The target is an excisionase family DNA binding protein from Nonomuraea, or possibly one domain of it: MTAPALIHSRRLYRVCEAMRLLSLSRSVIYELIRSGRLRSVTQGRTRLIPASAIDDYIALLEREAS

The starting binder is an antibody Fv, with a heavy chain (HC) and a light chain (LC), each numbered sequentially: VH: QVQLQQPGAELVKPGASVKLSCKASGYTFTYLRANWVKQRPGQGLEWIGNVSLYYGSTNYNEKFKNKATLTVDTSSSTAYMQLSSLTSDDSAFYYCVRYYGPFTLYWGQGTLVTVSA VL: EIVMTQAAPSVPVTPGESVSISCRSSKSFDSEDDESVVNWFLQRPGQSPQLLIYRTSNRFSGVPDRFSGSGSETAFTLRTSRVEAEDVGVYYCMQNSVDSWTFGSGTKLELK

Modelled complex:
């Protein structure tokens, strides 16, 4: 079973945008980042979530559910 | 019950390398980061680095980036740490520390590495 | 790089006494940001460390309610009331950021 890629309007999302895309609270997003389930990058002081990281996280959930 | 299996001890010679393992059992496949921590006998805790079991990506404490190499075998839920060019300063307990859930960390029992001529 | 400082290397106690263990970070942690969190661990003699408190103040499952954590920004405190013999050991604070961990140097709780 393969998770379909989301259609993304951006290549990089702010944390608040990732919260909306994934329907998760800020604290859960950061726990996913700290625990390694969601990749992120930084630019200066800004933490950004690549679109590919969101797709990979969804694929991880699909793999765990199977 | 989550259990992290680490070998109890490794006796190695100076200049050699050793590869330590940390295998998780007793929980659903989670692909969470494995962290490694050094503790010399009677001393404090030093974070070495971590590795993502799903992505294979690593973060290293700068102090250890030329000493430790972190890898994974996702299919067996096993994290590995290779220590190279061993000296007596490397004699220590090495703990594997892994997430069980979003806020939960489990520590292995540690592997005692003894570097002796 | 973030440094976690535990100024007291040891604290002698008598059973039944209340104690507090302090930890200071070199960087201010905005509690509303959640990017860096502070955890507390106990290492009893001869054992591996175990989690006591996560995210500053949350007691881990199975940890007695005499343990509590508090703090914000740069100052963090672990408190244990009515100290028991099983509470002897070394207490470590740790910052857990997105990419790294940093441990404090530890505070040994010793019975007088």
């Amino acid at each position: 079973m393969t998770a379909p890629a989301l259609i993304h309007s951006r290549r990089l999302y702010r944390v608040c945008e990732a919260m909306r895309l994934l329907s998760l609270s800020r604290s859960v997003i950061y726990e996913l980042i700290r625990s390694g389930r969601l990749r992120s990058v930084t630019q200066g002081r800004t933490r950004l979530i690549p679109a590919s990281a969101i797709d990979d996280y969804i694929a991880l959930l699909e793999r765990e559910a199977s | 019950q989550v259990q992290l299996q680490q070998p109890g001890a490794e006796l190695v010679k100076p200049g050699a390398s050793v590869k330590l393992s940390c295998k998780a059992s007793g929980y659903t496949f989670t692909y969470l980061r494995a962290n490694w921590v050094k503790q010399r006998p009677g001393q404090g805790l030093e974070w070495i680095g971590n590795v993502s079991l799903y992505y294979g990506s690593t973060n290293y404490n700068e102090k250890f980036k030329n000493k430790a190499t972190l890898t994974v075998d996702t299919s067996s839920s096993t994290a590995y740490m290779q220590l190279s060019s061993l000296t007596s300063d490397d004699s220590a307990f090495y703990y594997c520390v892994r997430y069980y859930g979003p806020f939960t960390l489990y520590w292995g029992q540690g592997t005692l590495v003894t570097v002796s001529a | 790089e973030i440094v976690m400082t535990q100024a007291a290397p040891s604290v002698p106690v008598t059973p039944g006494e209340s104690v507090s263990i302090s930890c200071r970070s070199s960087k201010s942690f905005d509690s509303e940001d959640d990017e860096s969190v502070v955890n507390w661990f106990l290492q009893r003699p001869g054992q591996s460390p175990q989690l006591l408190i996560y995210r500053t103040s949350n007691r881990f499952s199975g940890v007695p309610d005499r343990f509590s954590g508090s703090g914000s920004e740069t100052a963090f405190t672990l408190r244990t009331s009515r100290v028991e013999a099983e509470d002897v050991g070394v207490y470590y604070c740790m910052q857990n950021s997105v990419d790294s961990w940093t441990f404090g140097s530890g505070t040994k709780l010793e019975l007088k």

The site runs along a target helix from Arg26 to Ser35 and into the Gly36–Arg39 loop, taking in Arg47 on a strand and a helical stretch from Asp56 to Glu64. It is rich in arginine. The LC meets Arg26, Tyr30, Ile33, Arg34 and Arg47, while the HC reaches from Glu31 across the loop to Glu64. However plausible they seem, all structures and binding effects described here are computed, not measured.

Each variant is built on the template, the best design so far, and compared with it. Binder residues are labelled HC or LC, and unlabelled residues belong to the target.

With LC Glu35→Tyr, in CDR-L1, predicted affinity falls. The glutamate packs against Tyr30, makes a backbone hydrogen bond to Arg34 and forms a salt bridge with Arg47. Tyrosine preserves the packing and the hydrogen bond but has no charge to offer Arg47, which probably accounts for the decline.

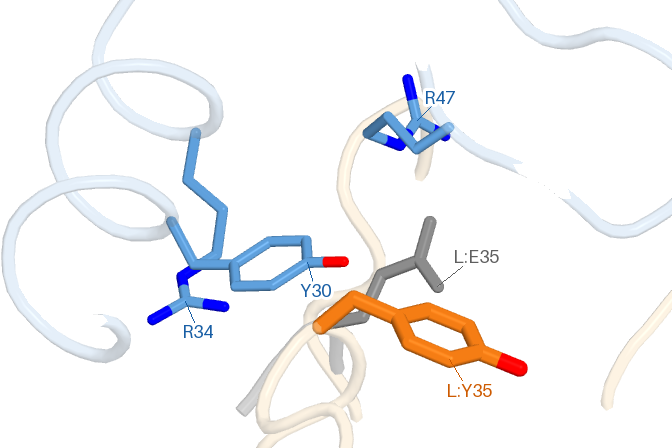
LC Glu35→Tyr beside Tyr30, Arg34 and Arg47, with the old side chain gray, the new one orange and target residues blue. Dashes in these pictures mark polar contacts in a single prediction; some don't hold up in repeat predictions, and the text doesn't count them.

HC Phe103→Lys, in CDR-H3, leaves predicted affinity about level. The phenylalanine rests on Glu31, whereas lysine finds no lasting partner, despite its complementary charge. HC Tyr99 and HC Tyr100 gain hydrogen bonds to Glu31 and Arg37 respectively, perhaps offsetting contacts lost in CDR-H1 and the broken salt bridge between LC Asp33 and Arg26. The template is unchanged.

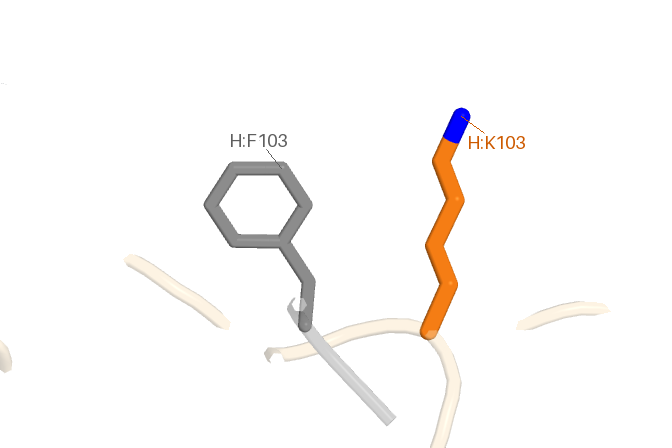
HC Phe103→Lys, with the old binder laid onto the new pose and no target residue near enough to draw.

Predicted affinity drops with LC Asp34→Gly. The aspartate only grazes Arg34, and glycine only grazes Arg26 and Tyr30. The larger change is next door, where LC Asp33 and LC Glu35 lose their salt bridges and the latter also leaves Tyr30. Glycine may loosen a loop that has to hold these acidic groups in place.

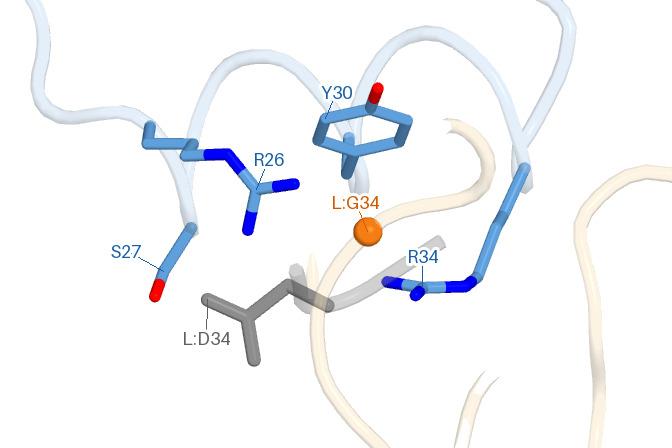
LC Asp34→Gly with Arg26, Ser27, Tyr30 and Arg34.

Combining HC Tyr31→Leu with HC Tyr54→Asn makes little difference to predicted affinity. HC Tyr31 lies against Leu60, Arg63 and Glu64 and hydrogen-bonds to Arg63, and HC Tyr54 also covers Leu60. Neither smaller replacement holds a steady contact. New ones, from HC Phe29 to Glu64 and LC Glu32 to Arg26, may compensate, or this edge of the site may contribute little. The pair is not adopted.

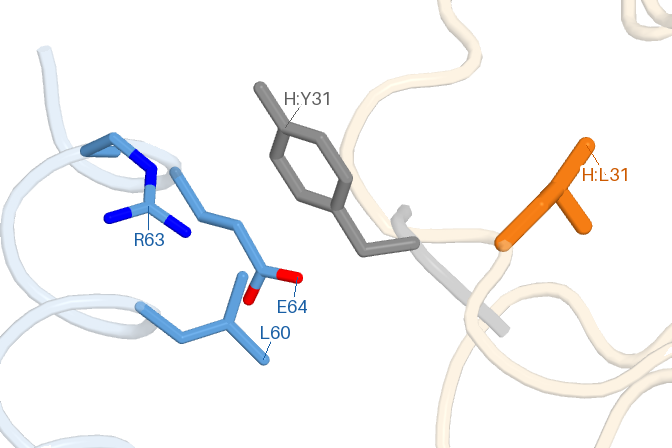
HC Tyr31→Leu with Leu60, Arg63 and Glu64.

The conservative substitution LC Glu35→Asp lowers predicted affinity. Aspartate retains the contacts with Tyr30 and Arg34 and even the salt bridge to Arg47, although LC Asp33 loses Arg26. Charge alone is therefore not enough here. A side chain shorter by one methylene may reach Arg47 only at some cost to the loop's geometry.

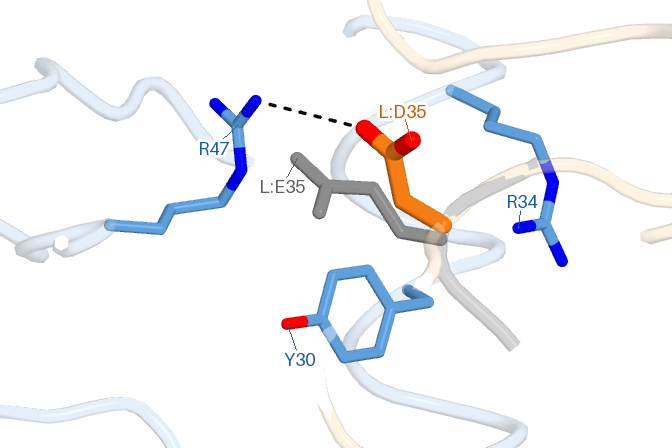
LC Glu35→Asp with Tyr30, Arg34 and Arg47.

When LC Ser97→Glu is made in CDR-L3, predicted affinity falls. Serine and glutamate alike merely brush Arg34, so the added charge finds no salt bridge. The link from LC Asp33 to Arg26 disappears again, but it also does so in variants that hold level, and the contacts offer no clear explanation.

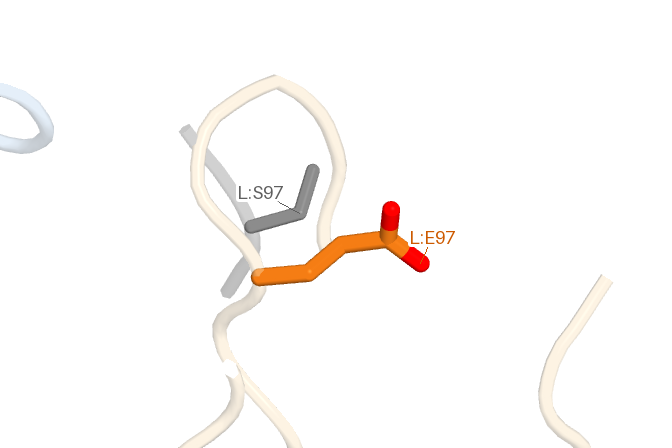
LC Ser97→Glu, with no target residue near enough to draw.

HC Arg33→His together with HC Tyr55→Arg gives essentially the same predicted affinity. Histidine keeps the backbone-to-backbone hydrogen bond with Ser35 and the packing on Ser35 and Gly36, and adds a bond to the Arg34 backbone. HC Tyr55 packs against Arg37, Arg39 and Asp56 and bonds to the Arg37 backbone; its replacement lies only against Arg39, a like charge. HC Tyr54 picks up Asp56. Gains and losses may cancel, and the template stands.

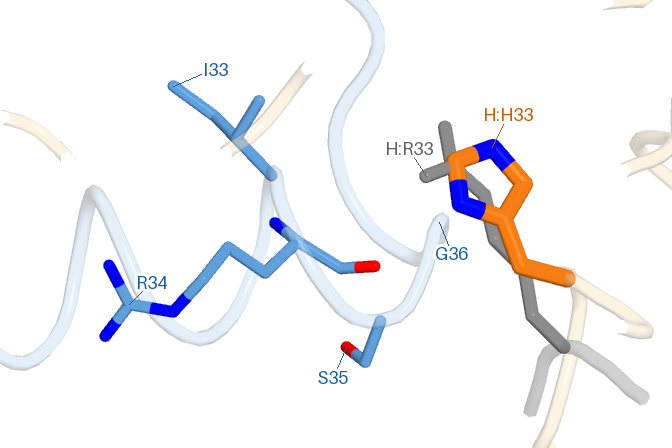
HC Arg33→His with Ile33, Arg34, Ser35 and Gly36.

With HC Leu32→Tyr and HC Arg33→Gln, predicted affinity rises. The leucine's packing on Ser35 and Arg37 is lost, and the tyrosine has no steady partner. Glutamine still touches Ser35 but trades the backbone bond there for a hydrogen bond to the Arg34 backbone. HC Tyr31 now packs on Gly36 and bonds to the backbones of Gly36 and Arg37. Removing a positive charge near so many arginines plausibly helps, though neither substitution can be credited alone. This variant becomes the template.

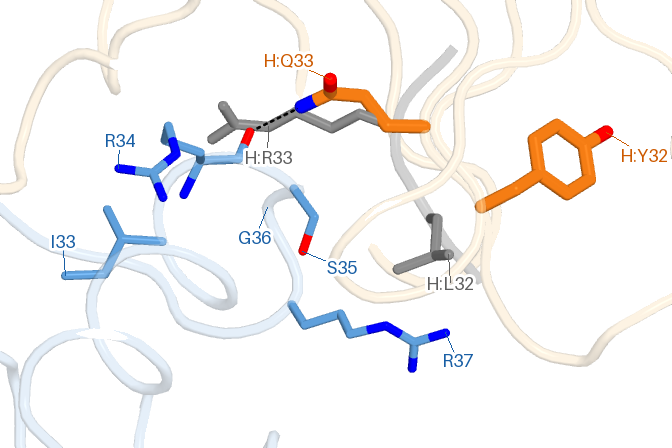
HC Leu32→Tyr and HC Arg33→Gln with Ile33, Arg34, Ser35, Gly36 and Arg37.

LC Asn96→Tyr, in CDR-L3, sends predicted affinity down sharply. Asparagine scarcely reaches Arg34, while tyrosine packs on Glu31 and Arg34 and hydrogen-bonds to Glu31. Other contacts appear as well, but HC Tyr31 loses its hold on Gly36 and Arg37. The bulky ring may shift the way the whole binder sits, so that local gains come at the expense of the overall fit.

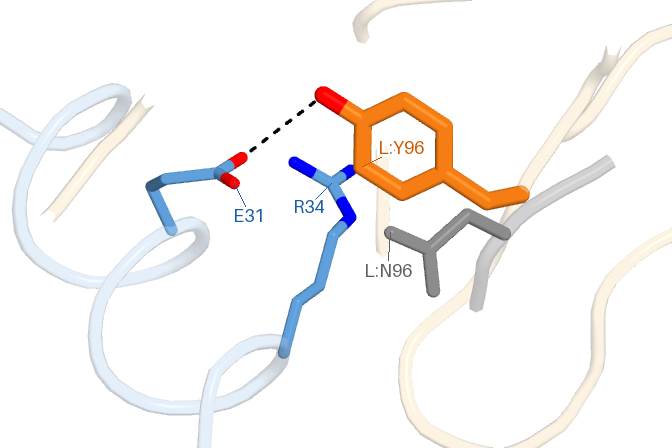
LC Asn96→Tyr with Glu31 and Arg34.

Pairing HC Tyr55→Arg with LC Arg55→His reduces predicted affinity. The new HC arginine forms a salt bridge with Asp56, but gives up the tyrosine's contacts with Arg37 and again sits close to the positive Arg39. In CDR-L2, histidine hydrogen-bonds to Glu31, which the old arginine hardly touches. HC Tyr32 gains Ser35 and Arg37 as HC Tyr31 lets go of the loop. Charge repulsion may contribute, but the two substitutions cannot be separated.

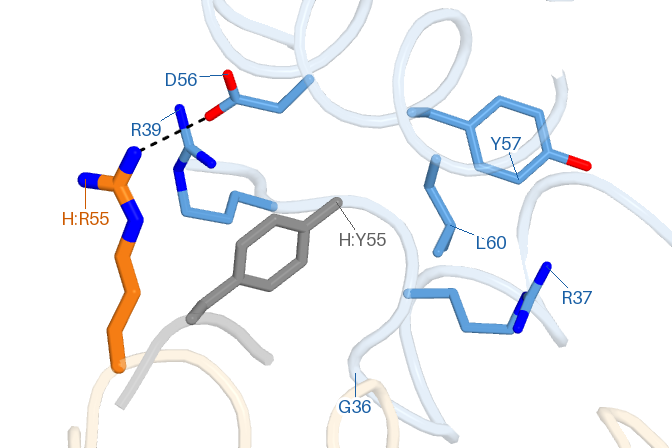
HC Tyr55→Arg with the Gly36–Arg39 loop region, Asp56, Tyr57 and Leu60.

Predicted affinity falls steeply for HC Tyr55→Leu combined with HC Tyr99→Leu. HC Leu55 touches only Arg39, abandoning Arg37 and Asp56. In the template, HC Tyr99 hydrogen-bonds to Glu31 and packs on Glu31, Arg34 and Ser35; leucine keeps only Ser35. HC Tyr31 also leaves the loop, though HC Tyr32 and HC Ser52 gain contacts. Leucine offers neither a flat ring nor a hydroxyl, and probably suits this polar surface poorly at one or both positions.

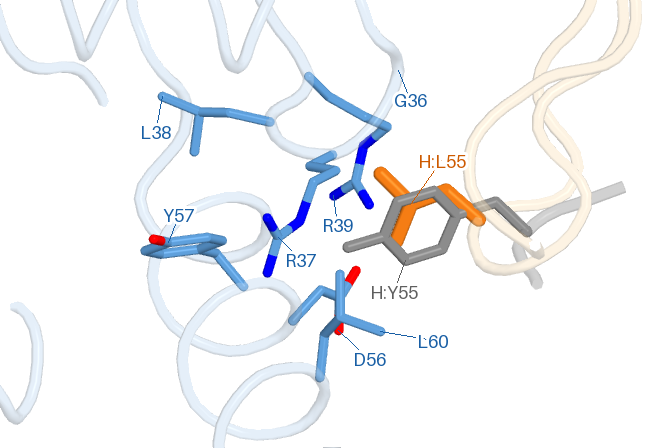
HC Tyr55→Leu with Gly36 to Arg39, Asp56, Tyr57 and Leu60.

LC Asp34→Gln brings a fall in predicted affinity. In this template the aspartate packs on Tyr30 and makes a backbone hydrogen bond to Arg34, whereas glutamine makes one to Tyr30 instead. As with glycine, the neighbouring LC Glu35 loses its salt bridge to Arg47. The shared loss suggests that LC Asp34 helps to position CDR-L1.

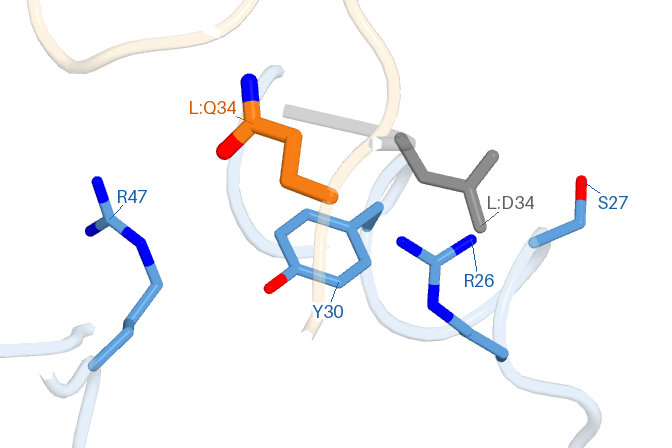
LC Asp34→Gln with Arg26, Ser27, Tyr30 and Arg47.

For LC Val37→Thr, predicted affinity barely moves. Valine packs against Arg34, and threonine, similar in shape but more polar, makes only a glancing contact. LC Val98 gains Tyr30 while HC Tyr31 loses its bond to Arg37. The position seems to tolerate this small change, and the template keeps valine.

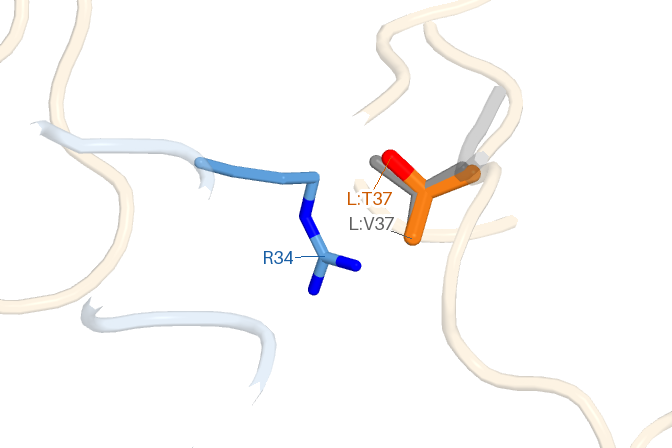
LC Val37→Thr with Arg34.

HC Tyr99→Gln with LC Val98→Asn causes a large fall in predicted affinity. The variant cannot be placed on the target with confidence, so its contacts are unknown. Both original residues pack on Arg34, with the tyrosine also binding Glu31 and the valine lying against Ile33 and Arg47. Polar amides probably replace this packing poorly, though either substitution could be responsible.

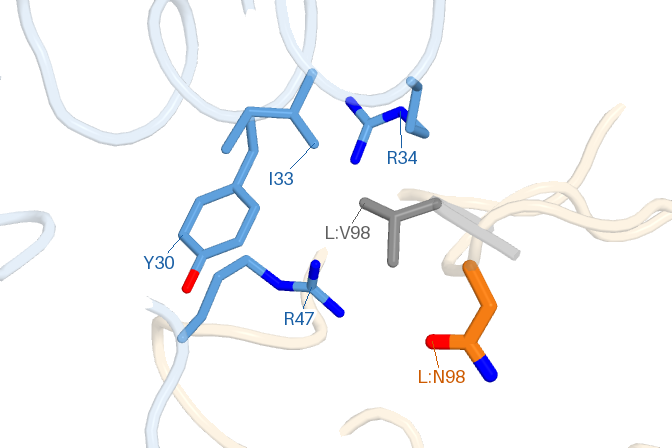
LC Val98→Asn, laid onto the earlier design's pose, with Tyr30, Ile33, Arg34 and Arg47.

Predicted affinity rises with LC Val98→Pro. Proline packs on the same residues as valine, namely Ile33, Arg34 and Arg47, so the contacts alone do not explain the gain. Its ring restricts the backbone and may hold CDR-L3 in a suitable shape while keeping the surface nonpolar. The substitution is carried into the template.

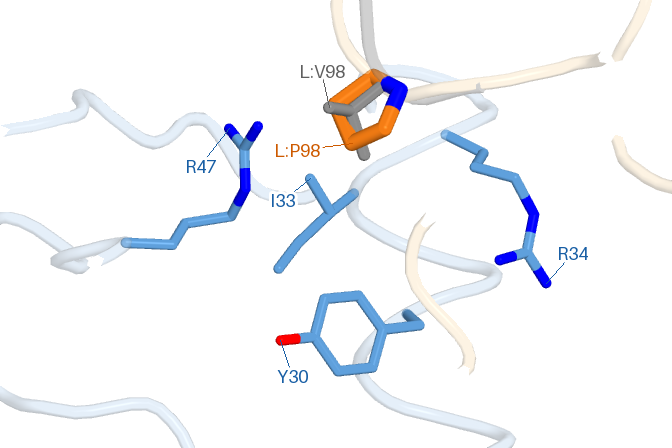
LC Val98→Pro with Tyr30, Ile33, Arg34 and Arg47.

HC Gly101→Tyr, in CDR-H3, raises predicted affinity. Glycine only skims Glu31, but the tyrosine packs against Glu31, Leu32, Ser35 and Arg37, apparently filling unused space along the helix. HC Tyr99 and HC Phe103 gain contact with Glu31 too. These gains seem to outweigh the lost contacts of HC Tyr100 with Arg37, HC Pro102 with Glu31 and LC Asp34 with Arg26. The substitution is kept.

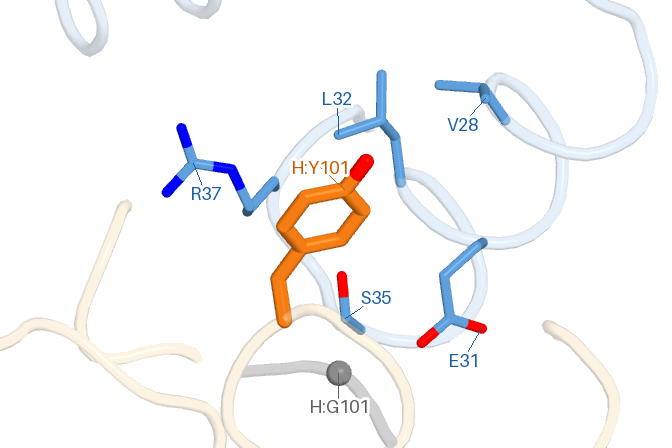
HC Gly101→Tyr with Val28, Glu31, Leu32, Ser35 and Arg37.

This last variant is the best overall, with a confidently modelled interface and a predicted affinity far above that of the starting design. It carries HC Leu32→Tyr, HC Arg33→Gln, HC Gly101→Tyr and LC Val98→Pro: VH: QVQLQQPGAELVKPGASVKLSCKASGYTFTYYQANWVKQRPGQGLEWIGNVSLYYGSTNYNEKFKNKATLTVDTSSSTAYMQLSSLTSDDSAFYYCVRYYYPFTLYWGQGTLVTVSA VL: EIVMTQAAPSVPVTPGESVSISCRSSKSFDSEDDESVVNWFLQRPGQSPQLLIYRTSNRFSGVPDRFSGSGSETAFTLRTSRVEAEDVGVYYCMQNSPDSWTFGSGTKLELK

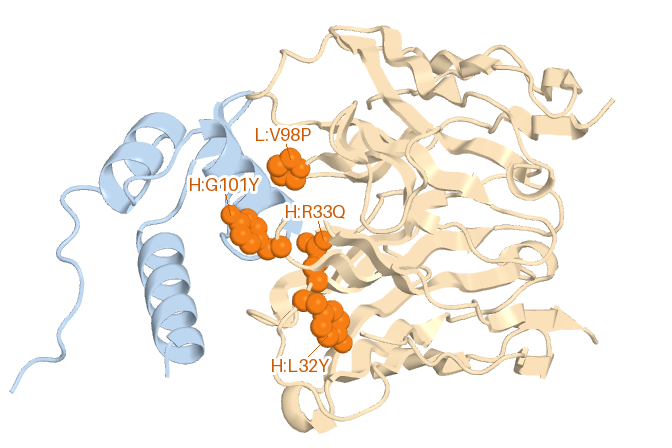
The final complex, with the target pale blue, the binder pale orange and side chains that differ from the start as orange spheres.

The predictions favor a binder that covers the helix from Glu31 to Ser35 and the following loop with aromatic side chains. Tyrosine at HC 101 has the most direct support. The tyrosines at HC 99 and HC 55 combine packing with hydrogen bonds to Glu31 and the Arg37 backbone, although they are tested only in paired substitutions. Neutral glutamine at HC 33, accompanied by HC Tyr32, bonds to the Arg34 backbone. On the LC side, the favored arrangement is a compact nonpolar proline at LC 98 against Ile33, Arg34 and Arg47, with LC Asp34 supporting a glutamate at LC 35 that pairs with Arg47.

The predictions weigh against replacing either of those acidic residues, adding bulk at LC 96 or placing glutamate at LC 97, and they show no benefit from an arginine beside Arg39. Contacts with Arg26 and the Leu60–Glu64 edge appear more negotiable. Added contacts seem to help only when they leave the fit around Glu31, Arg34, Arg37 and Arg47 largely intact.